User: What surface of the Citricoccus SIP domain-containing protein does this nanobody cover?

Target: MSGASHFLFVGDHRDVELIARILATLPDTSYGQVFIEVPSDQCIVPIAAPQGMTVHWLLNSPQDAPAAPGDRALQALNAWAVEWMADHLTGHDLPYLMWVGCHGNLGVSERCRDLSAVNGELHLHHPHFH

Starting nanobody: EVQLVESGGGLVQPGGSLRLSCAASGFTVSFSYVAWFRQAPGKEREGVSGIIALLGDTYYADSVKGRFTISSDNAKNTVYLQMNSLRPEDTAVYYCARGYIPREVTLEPEEFDYWGKGTLVTVSS

Folding the sequences together gives this model.
Amino acid sequence: MSGASHFLFVGDHRDVELIARILATLPDTSYGQVFIEVPSDQCIVPIAAPQGMTVHWLLNSPQDAPAAPGDRALQALNAWAVEWMADHLTGHDLPYLMWVGCHGNLGVSERCRDLSAVNGELHLHHPHFH
Amino acid sequence: EVQLVESGGGLVQPGGSLRLSCAASGFTVSFSYVAWFRQAPGKEREGVSGIIALLGDTYYADSVKGRFTISSDNAKNTVYLQMNSLRPEDTAVYYCARGYIPREVTLEPEEFDYWGKGTLVTVSS
């Protein structure tokens, strides 16, 4: 894994198994953020990750749309982008890989397209399952 | 620039073997979902096999299971398709394609955003 150090993962409860599998392959020098939206605290599970990777569990509310979760994850992605895509940061501060799930949430998909359009150096992976 | 270059196609007799190569540049094979597709004359492009090298996961269409093996050499940024026990119905142009690592794996063409030009495999007496 050449040159990789900064990672971003964003997902919902359906993405946890894949995110955990990817985190288990990362070098110990990896750092970054993991945001996982879940419908309740009973869905929170231990995830093995490099010391520099912080896992954030986002609890959605009863009003959220369970068929297309991801609104809390979108809020986290937007807040992350304010911090990490500010004009004063250089390109090497950006993640080597951004993996964003939340399949079916149109807001998440739109945000991913916008981020990719603004910075062509992003390695943003957002599977498009419609 | 993302590029995928297939090689290794040719004419082979039924029962024979070929190894196809997909040399990738502009992206890292191990952080991608890479697949082989094929298209016979007059037919739709169909998924053959896929690999997620980072996870060690491989996938095969039922028609090729037990005969074809997908693998990668991450140091060479290259994916291979070993094709054994070839049949006339395997005759097609074979394409390499790249997509994102999915939560649920499919071999549908819509899941892939970059494609090679293809390499022709002809299985005939």

Expert: It covers the target's helical stretch from R14 to T25, strand residues F7, L97 and W99, and a histidine-rich loop around H125. Numbering is sequential along each chain, not by an antibody scheme. All structures and outcomes here are computed, with no experimental confirmation. Each candidate carries mutations in the parent, the best binder so far.

User: Take T28W with Y100F. Binder T28 in CDR1 hydrogen-bonds to target Y96, and Y100 in CDR3 rests against target H125 and H126. Does predicted binding get worse or better?

Expert: Better, most likely, so this becomes the parent. W28 trades the hydrogen bond for contact with target A4, L97 and H123, while F100 adds P127. Burying more nonpolar surface may help, though neither mutation is isolated.

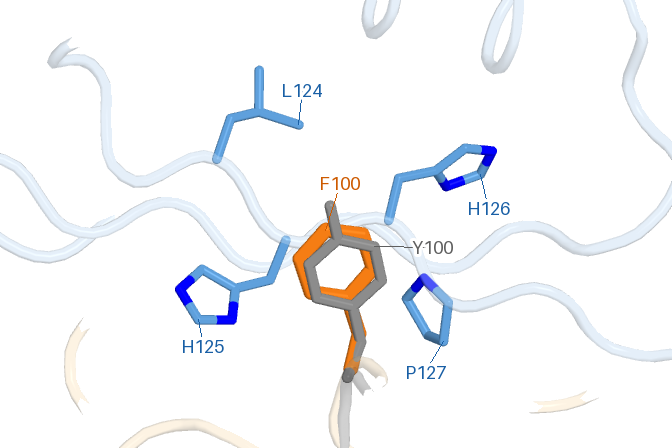
Y100F, old side chain gray and new orange, beside target L124 to P127 in blue. Each close-up shows one of several predicted models, with close polar atoms joined by dashes; the description keeps to bonds found in a majority of the models.

User: Binder F100 lies along target H125 to P127, while D113 in CDR3 has no lasting contact. Is F100Q with D113H predicted to gain or lose affinity?

Expert: It loses a great deal of predicted affinity, and no reliable complex emerges. Polar glutamine probably cannot replace the ring against that loop.

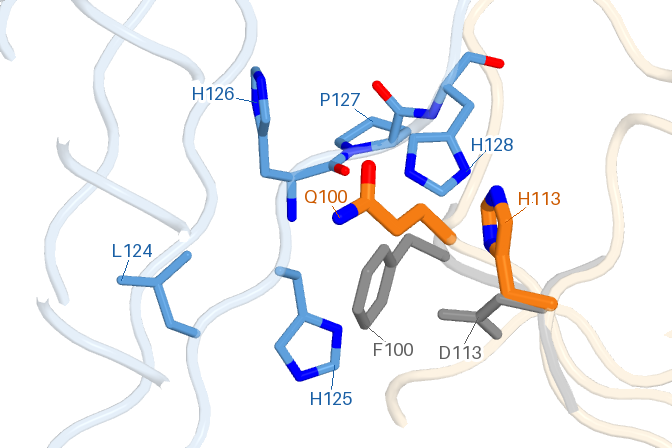
F100Q and D113H laid onto the parent's pose, with target L124 to H128.

User: Binder R103 in CDR3 salt-bridges target D15 and touches F129 and the like-charged R14. With R103S and D113W, is the hold expected to differ?

Expert: Yes, the modelled hold is far weaker and the placement uncertain. Losing the salt bridge is a plausible cause, though the bulky tryptophan may contribute.

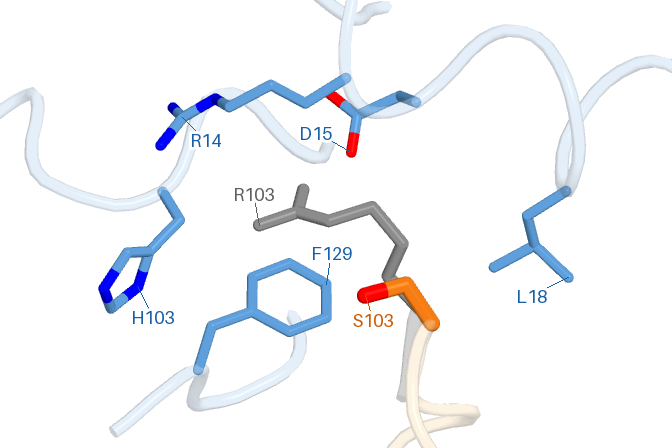
R103S laid onto the parent's pose, near target R14, D15 and F129.

User: Binder L55 in CDR2 sits against target R21 and I22, and P102 in CDR3 against F129. Should I prioritize L55F with P102L?

Expert: No, predicted binding falls sharply, with no dependable pose. Both side chains grow, so crowding is possible.

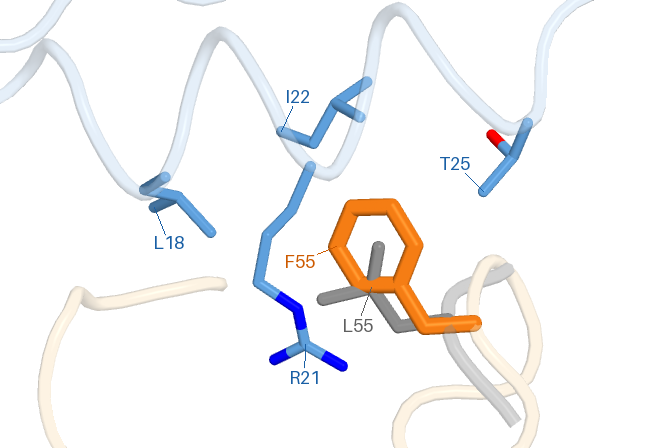
L55F laid onto the parent's pose, beside target L18, R21, I22 and T25.

User: Binder F31 in CDR1 touches target M1, F7 and L97, with a backbone hydrogen bond to H125. Does F31V, plus F100P at the histidine loop, make predicted binding worse or better?

Expert: Much worse, most likely, and the binder has no clear placement. Two aromatic rings disappear, and proline may also distort CDR3.

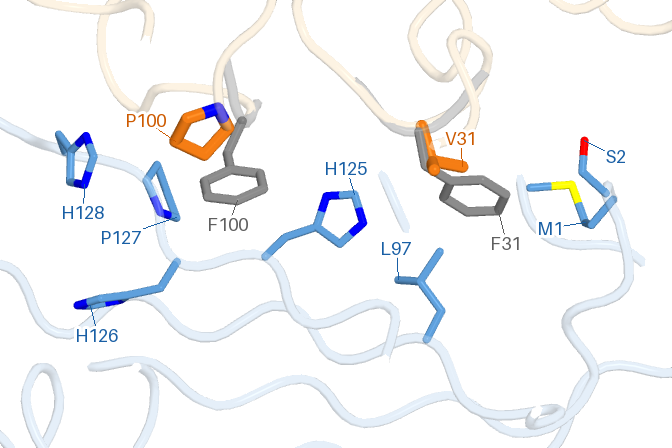
F31V and F100P laid onto the parent's pose, with target M1, L97 and H125 to H128.

User: Binder S32 in CDR1 grazes target H125, and R103 pairs with target D15. Does S32N with R103Y gain or lose computed affinity?

Expert: Computed affinity drops steeply, leaving the contacts unresolved. Tyrosine keeps the bulk but not the charge, hinting that the charge matters.

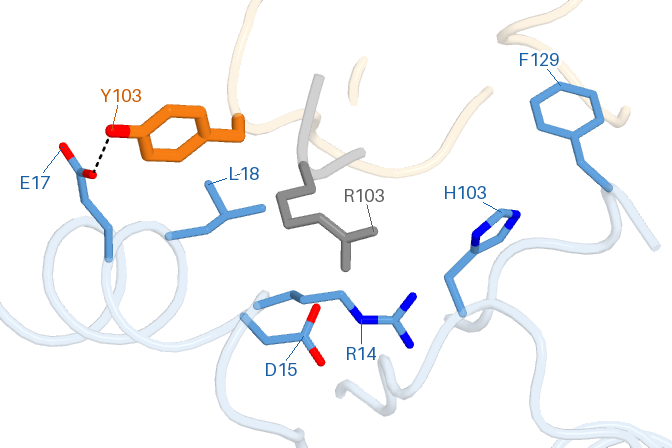
R103Y near target R14, D15, L18 and F129.

User: What about F31Y with S32V, where the binder meets target M1, F7, L97 and H125? Does the predicted hold change?

Expert: Yes, it is predicted to hold better, and both mutations carry forward. Y31 keeps target F7 and L97 but loses M1 and the hydrogen bond, while V32 settles against H125. Binder F100 gains target W99 and V100, and binder I101 loses its backbone bond to W99. Closer packing may outweigh these losses.

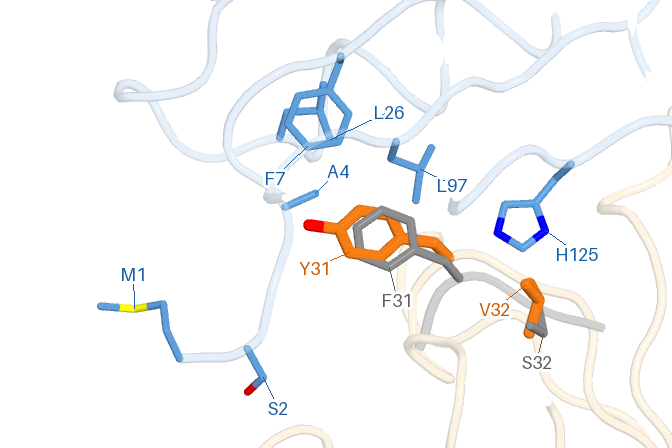
F31Y and S32V with target F7, L97 and H125.

User: Binder L54 in CDR2 now touches target T25 and L26, and P102 only brushes L18. Should I prioritize L54I with P102S?

Expert: Yes, predicted binding rises, making this the parent. I54 keeps target T25, and S102 meets P127 and F129. Binder I101 regains its bond to target W99, and R103 reaches L18. Replacing rigid proline may let CDR3 settle better, though I54 could share the credit.

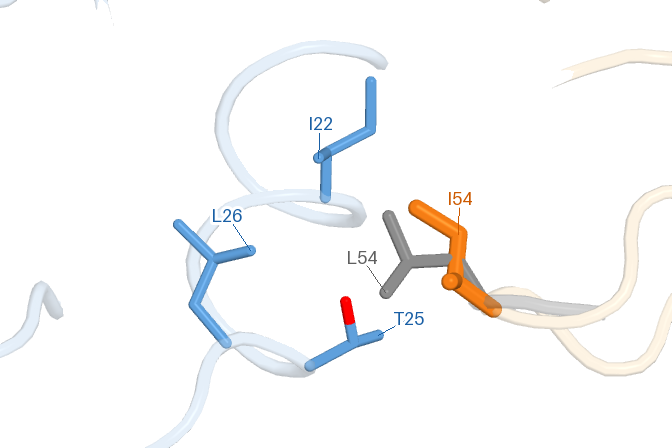
L54I beside target I22, T25 and L26.

User: In this parent, Y31 touches target F7 and L97 and has the backbone bond to H125, while I54 touches T25. Is Y31E with I54T expected to bind worse or better?

Expert: Far worse, most likely, with no trustworthy pose. A charge beside nonpolar F7 and L97 is probably costly, and threonine offers less hydrophobic surface than isoleucine.

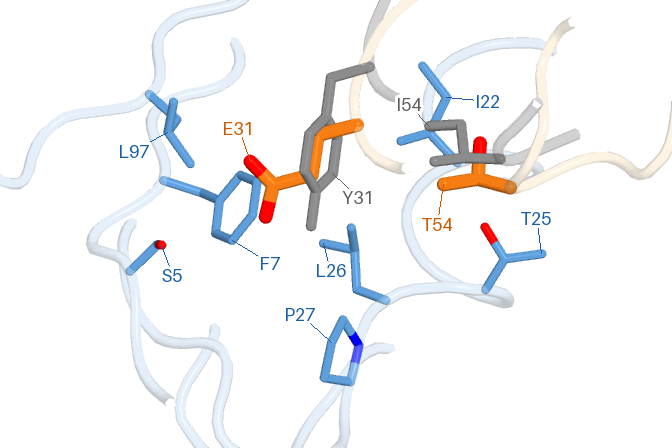
Y31E and I54T with target F7, T25 and L97.

User: Y31F with S102P restores earlier residues where the binder meets target F7 and L97, and P127 and F129. Does it gain or lose predicted affinity?

Expert: It loses heavily in the prediction. F31 adds target M1 and Y96 but lacks the H125 bond, and P102 merely skims L18. Binder R103 leaves target L18, while W28 gains a hydrogen bond to Y96. Reduced contact with the histidine loop may explain the fall.

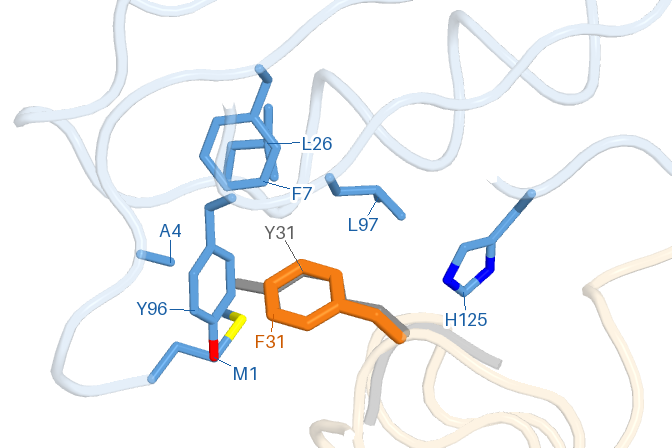
Y31F among target M1, F7, Y96, L97 and H125.

User: Binder D57 in CDR2 forms a salt bridge with target R21. If we swap in D57N, plus Y31F beside target F7 and L97, does the modelled hold change?

Expert: Yes, it is predicted to weaken greatly, and the pose becomes unreliable. Neutral asparagine cannot keep the salt bridge, though the missing tyrosine hydroxyl may matter too.

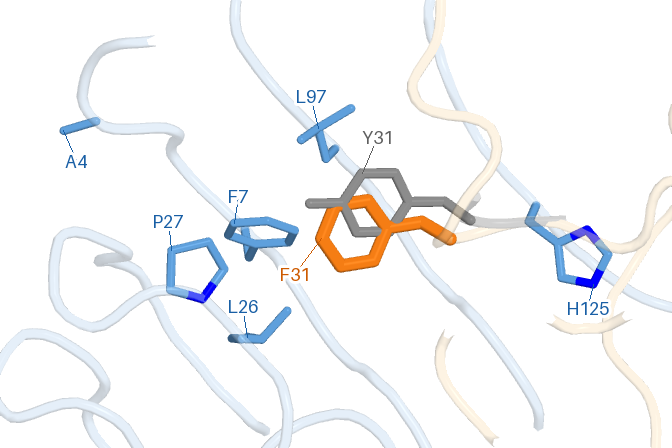
Y31F with target F7, L26, L97 and H125.

User: Binder I54 contacts target T25, and S102 contacts P127 and F129. Does I54S with S102Y deserve priority?

Expert: No, expected binding falls a long way, without a settled pose. Serine may be too small for the helix contact, or tyrosine too large beside the loop.

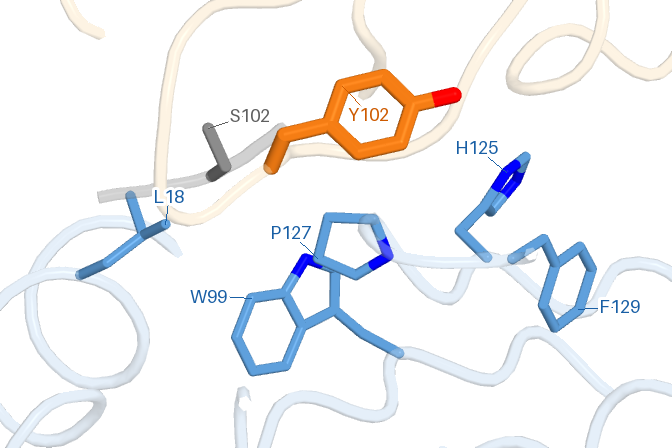
S102Y near target W99, P127 and F129.

User: Binder G26 in CDR1 lightly touches target H123, and D57 pairs with R21. Does G26S with D57Y make predicted binding worse or better?

Expert: Much worse, most likely, and the new contacts are uncertain. The acid facing R21 is again gone, and losing glycine might strain CDR1.

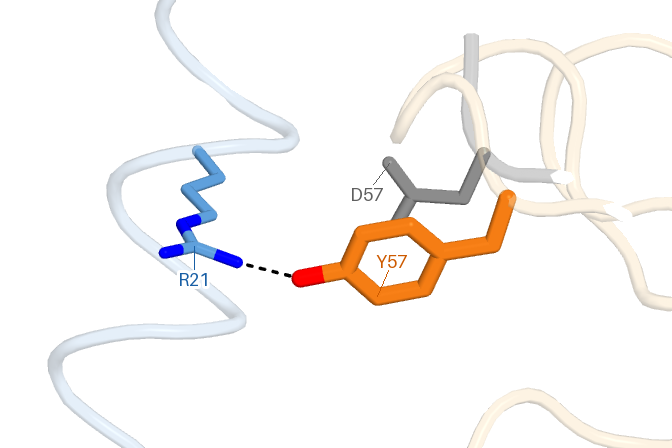
D57Y beside target R21.

User: Binder I101 in CDR3 touches target L18 and makes a backbone bond to W99. Does I101L, with Y31F at the target's F7 and L97 patch, gain or lose modelled affinity?

Expert: It loses much of its modelled affinity. Yet L101 keeps both contacts and adds target I22, binder W28 adds S2, and F31 loses only the H125 bond. The contacts do not readily explain so large a drop.

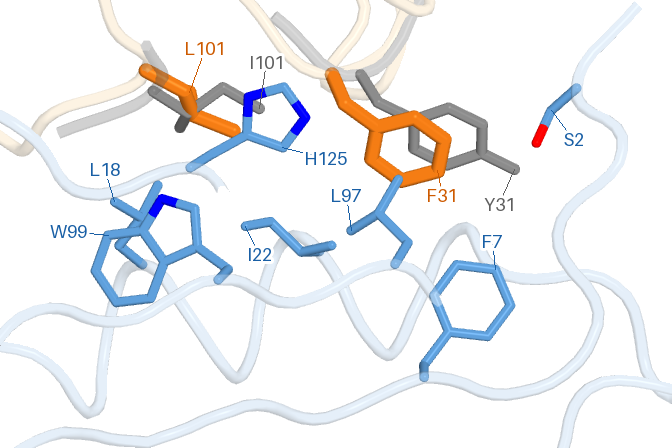
Y31F and I101L with target F7, L18, I22, L97 and W99.

User: Binder W28 covers target G3, A4, Y96, L97 and H123, while R103 touches R14 and L18 and pairs with D15. Would W28S with R103E alter the predicted hold?

Expert: Yes, the predicted hold is far weaker. S28 makes no consistent contact, and E103 puts a negative charge near target D15. Lost packing and repulsion probably both contribute.

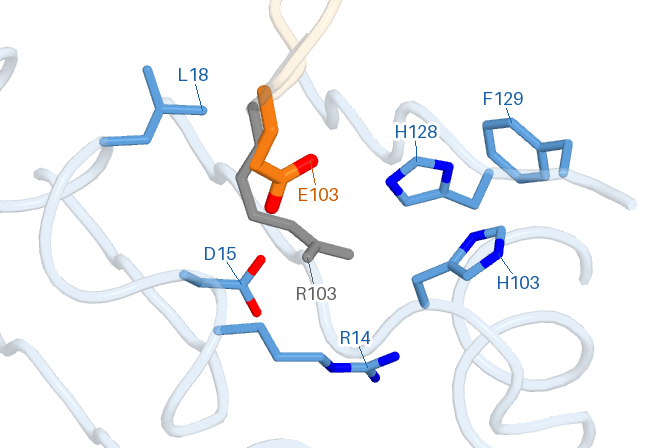
R103E near target R14, D15 and L18.

User: Which design comes out best overall?

Expert: The one carrying T28W, F31Y, S32V, L54I, Y100F and P102S. Its predicted binding is far better than the start's, and its interface is modelled with confidence.

Final nanobody: EVQLVESGGGLVQPGGSLRLSCAASGFWVSYVYVAWFRQAPGKEREGVSGIIAILGDTYYADSVKGRFTISSDNAKNTVYLQMNSLRPEDTAVYYCARGFISREVTLEPEEFDYWGKGTLVTVSS

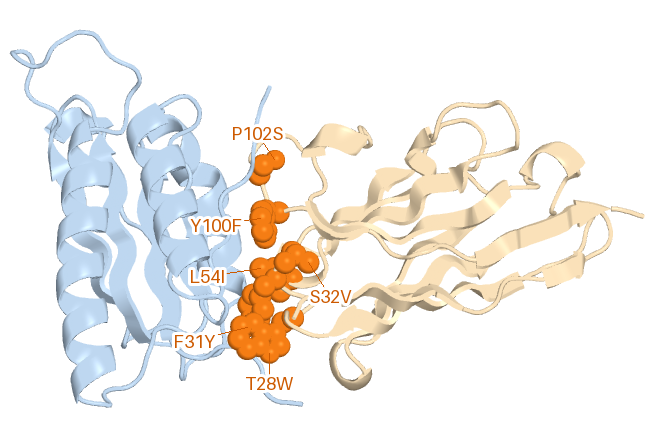
The whole complex, target pale blue and binder pale orange, with side chains that differ from the start as orange spheres.

User: What does this target want from a binder?

Expert: The mutations come in pairs, so preferences at single positions are inferences. The predictions favor large aromatics at binder positions 28 and 31, over the target's surface around A4, F7 and L97. Tyrosine seems preferable at 31, since every candidate restoring phenylalanine fares far worse. Along the target's histidine loop, they favor phenylalanine at binder position 100, with compact V32 and S102.

Against the target's helix, they favor aliphatic binder residues I54, L55 and I101, the last also making a backbone bond to target W99. Complementary charges flank these: binder D57 for target R21, and binder R103 for target D15.

The predictions argue against removing either charge, stripping the rings from 28, 31 or 100, placing an acid at 31, or adding bulk at 55 or 102. Even conservative swaps, such as Y31F with I101L, can carry a large predicted cost.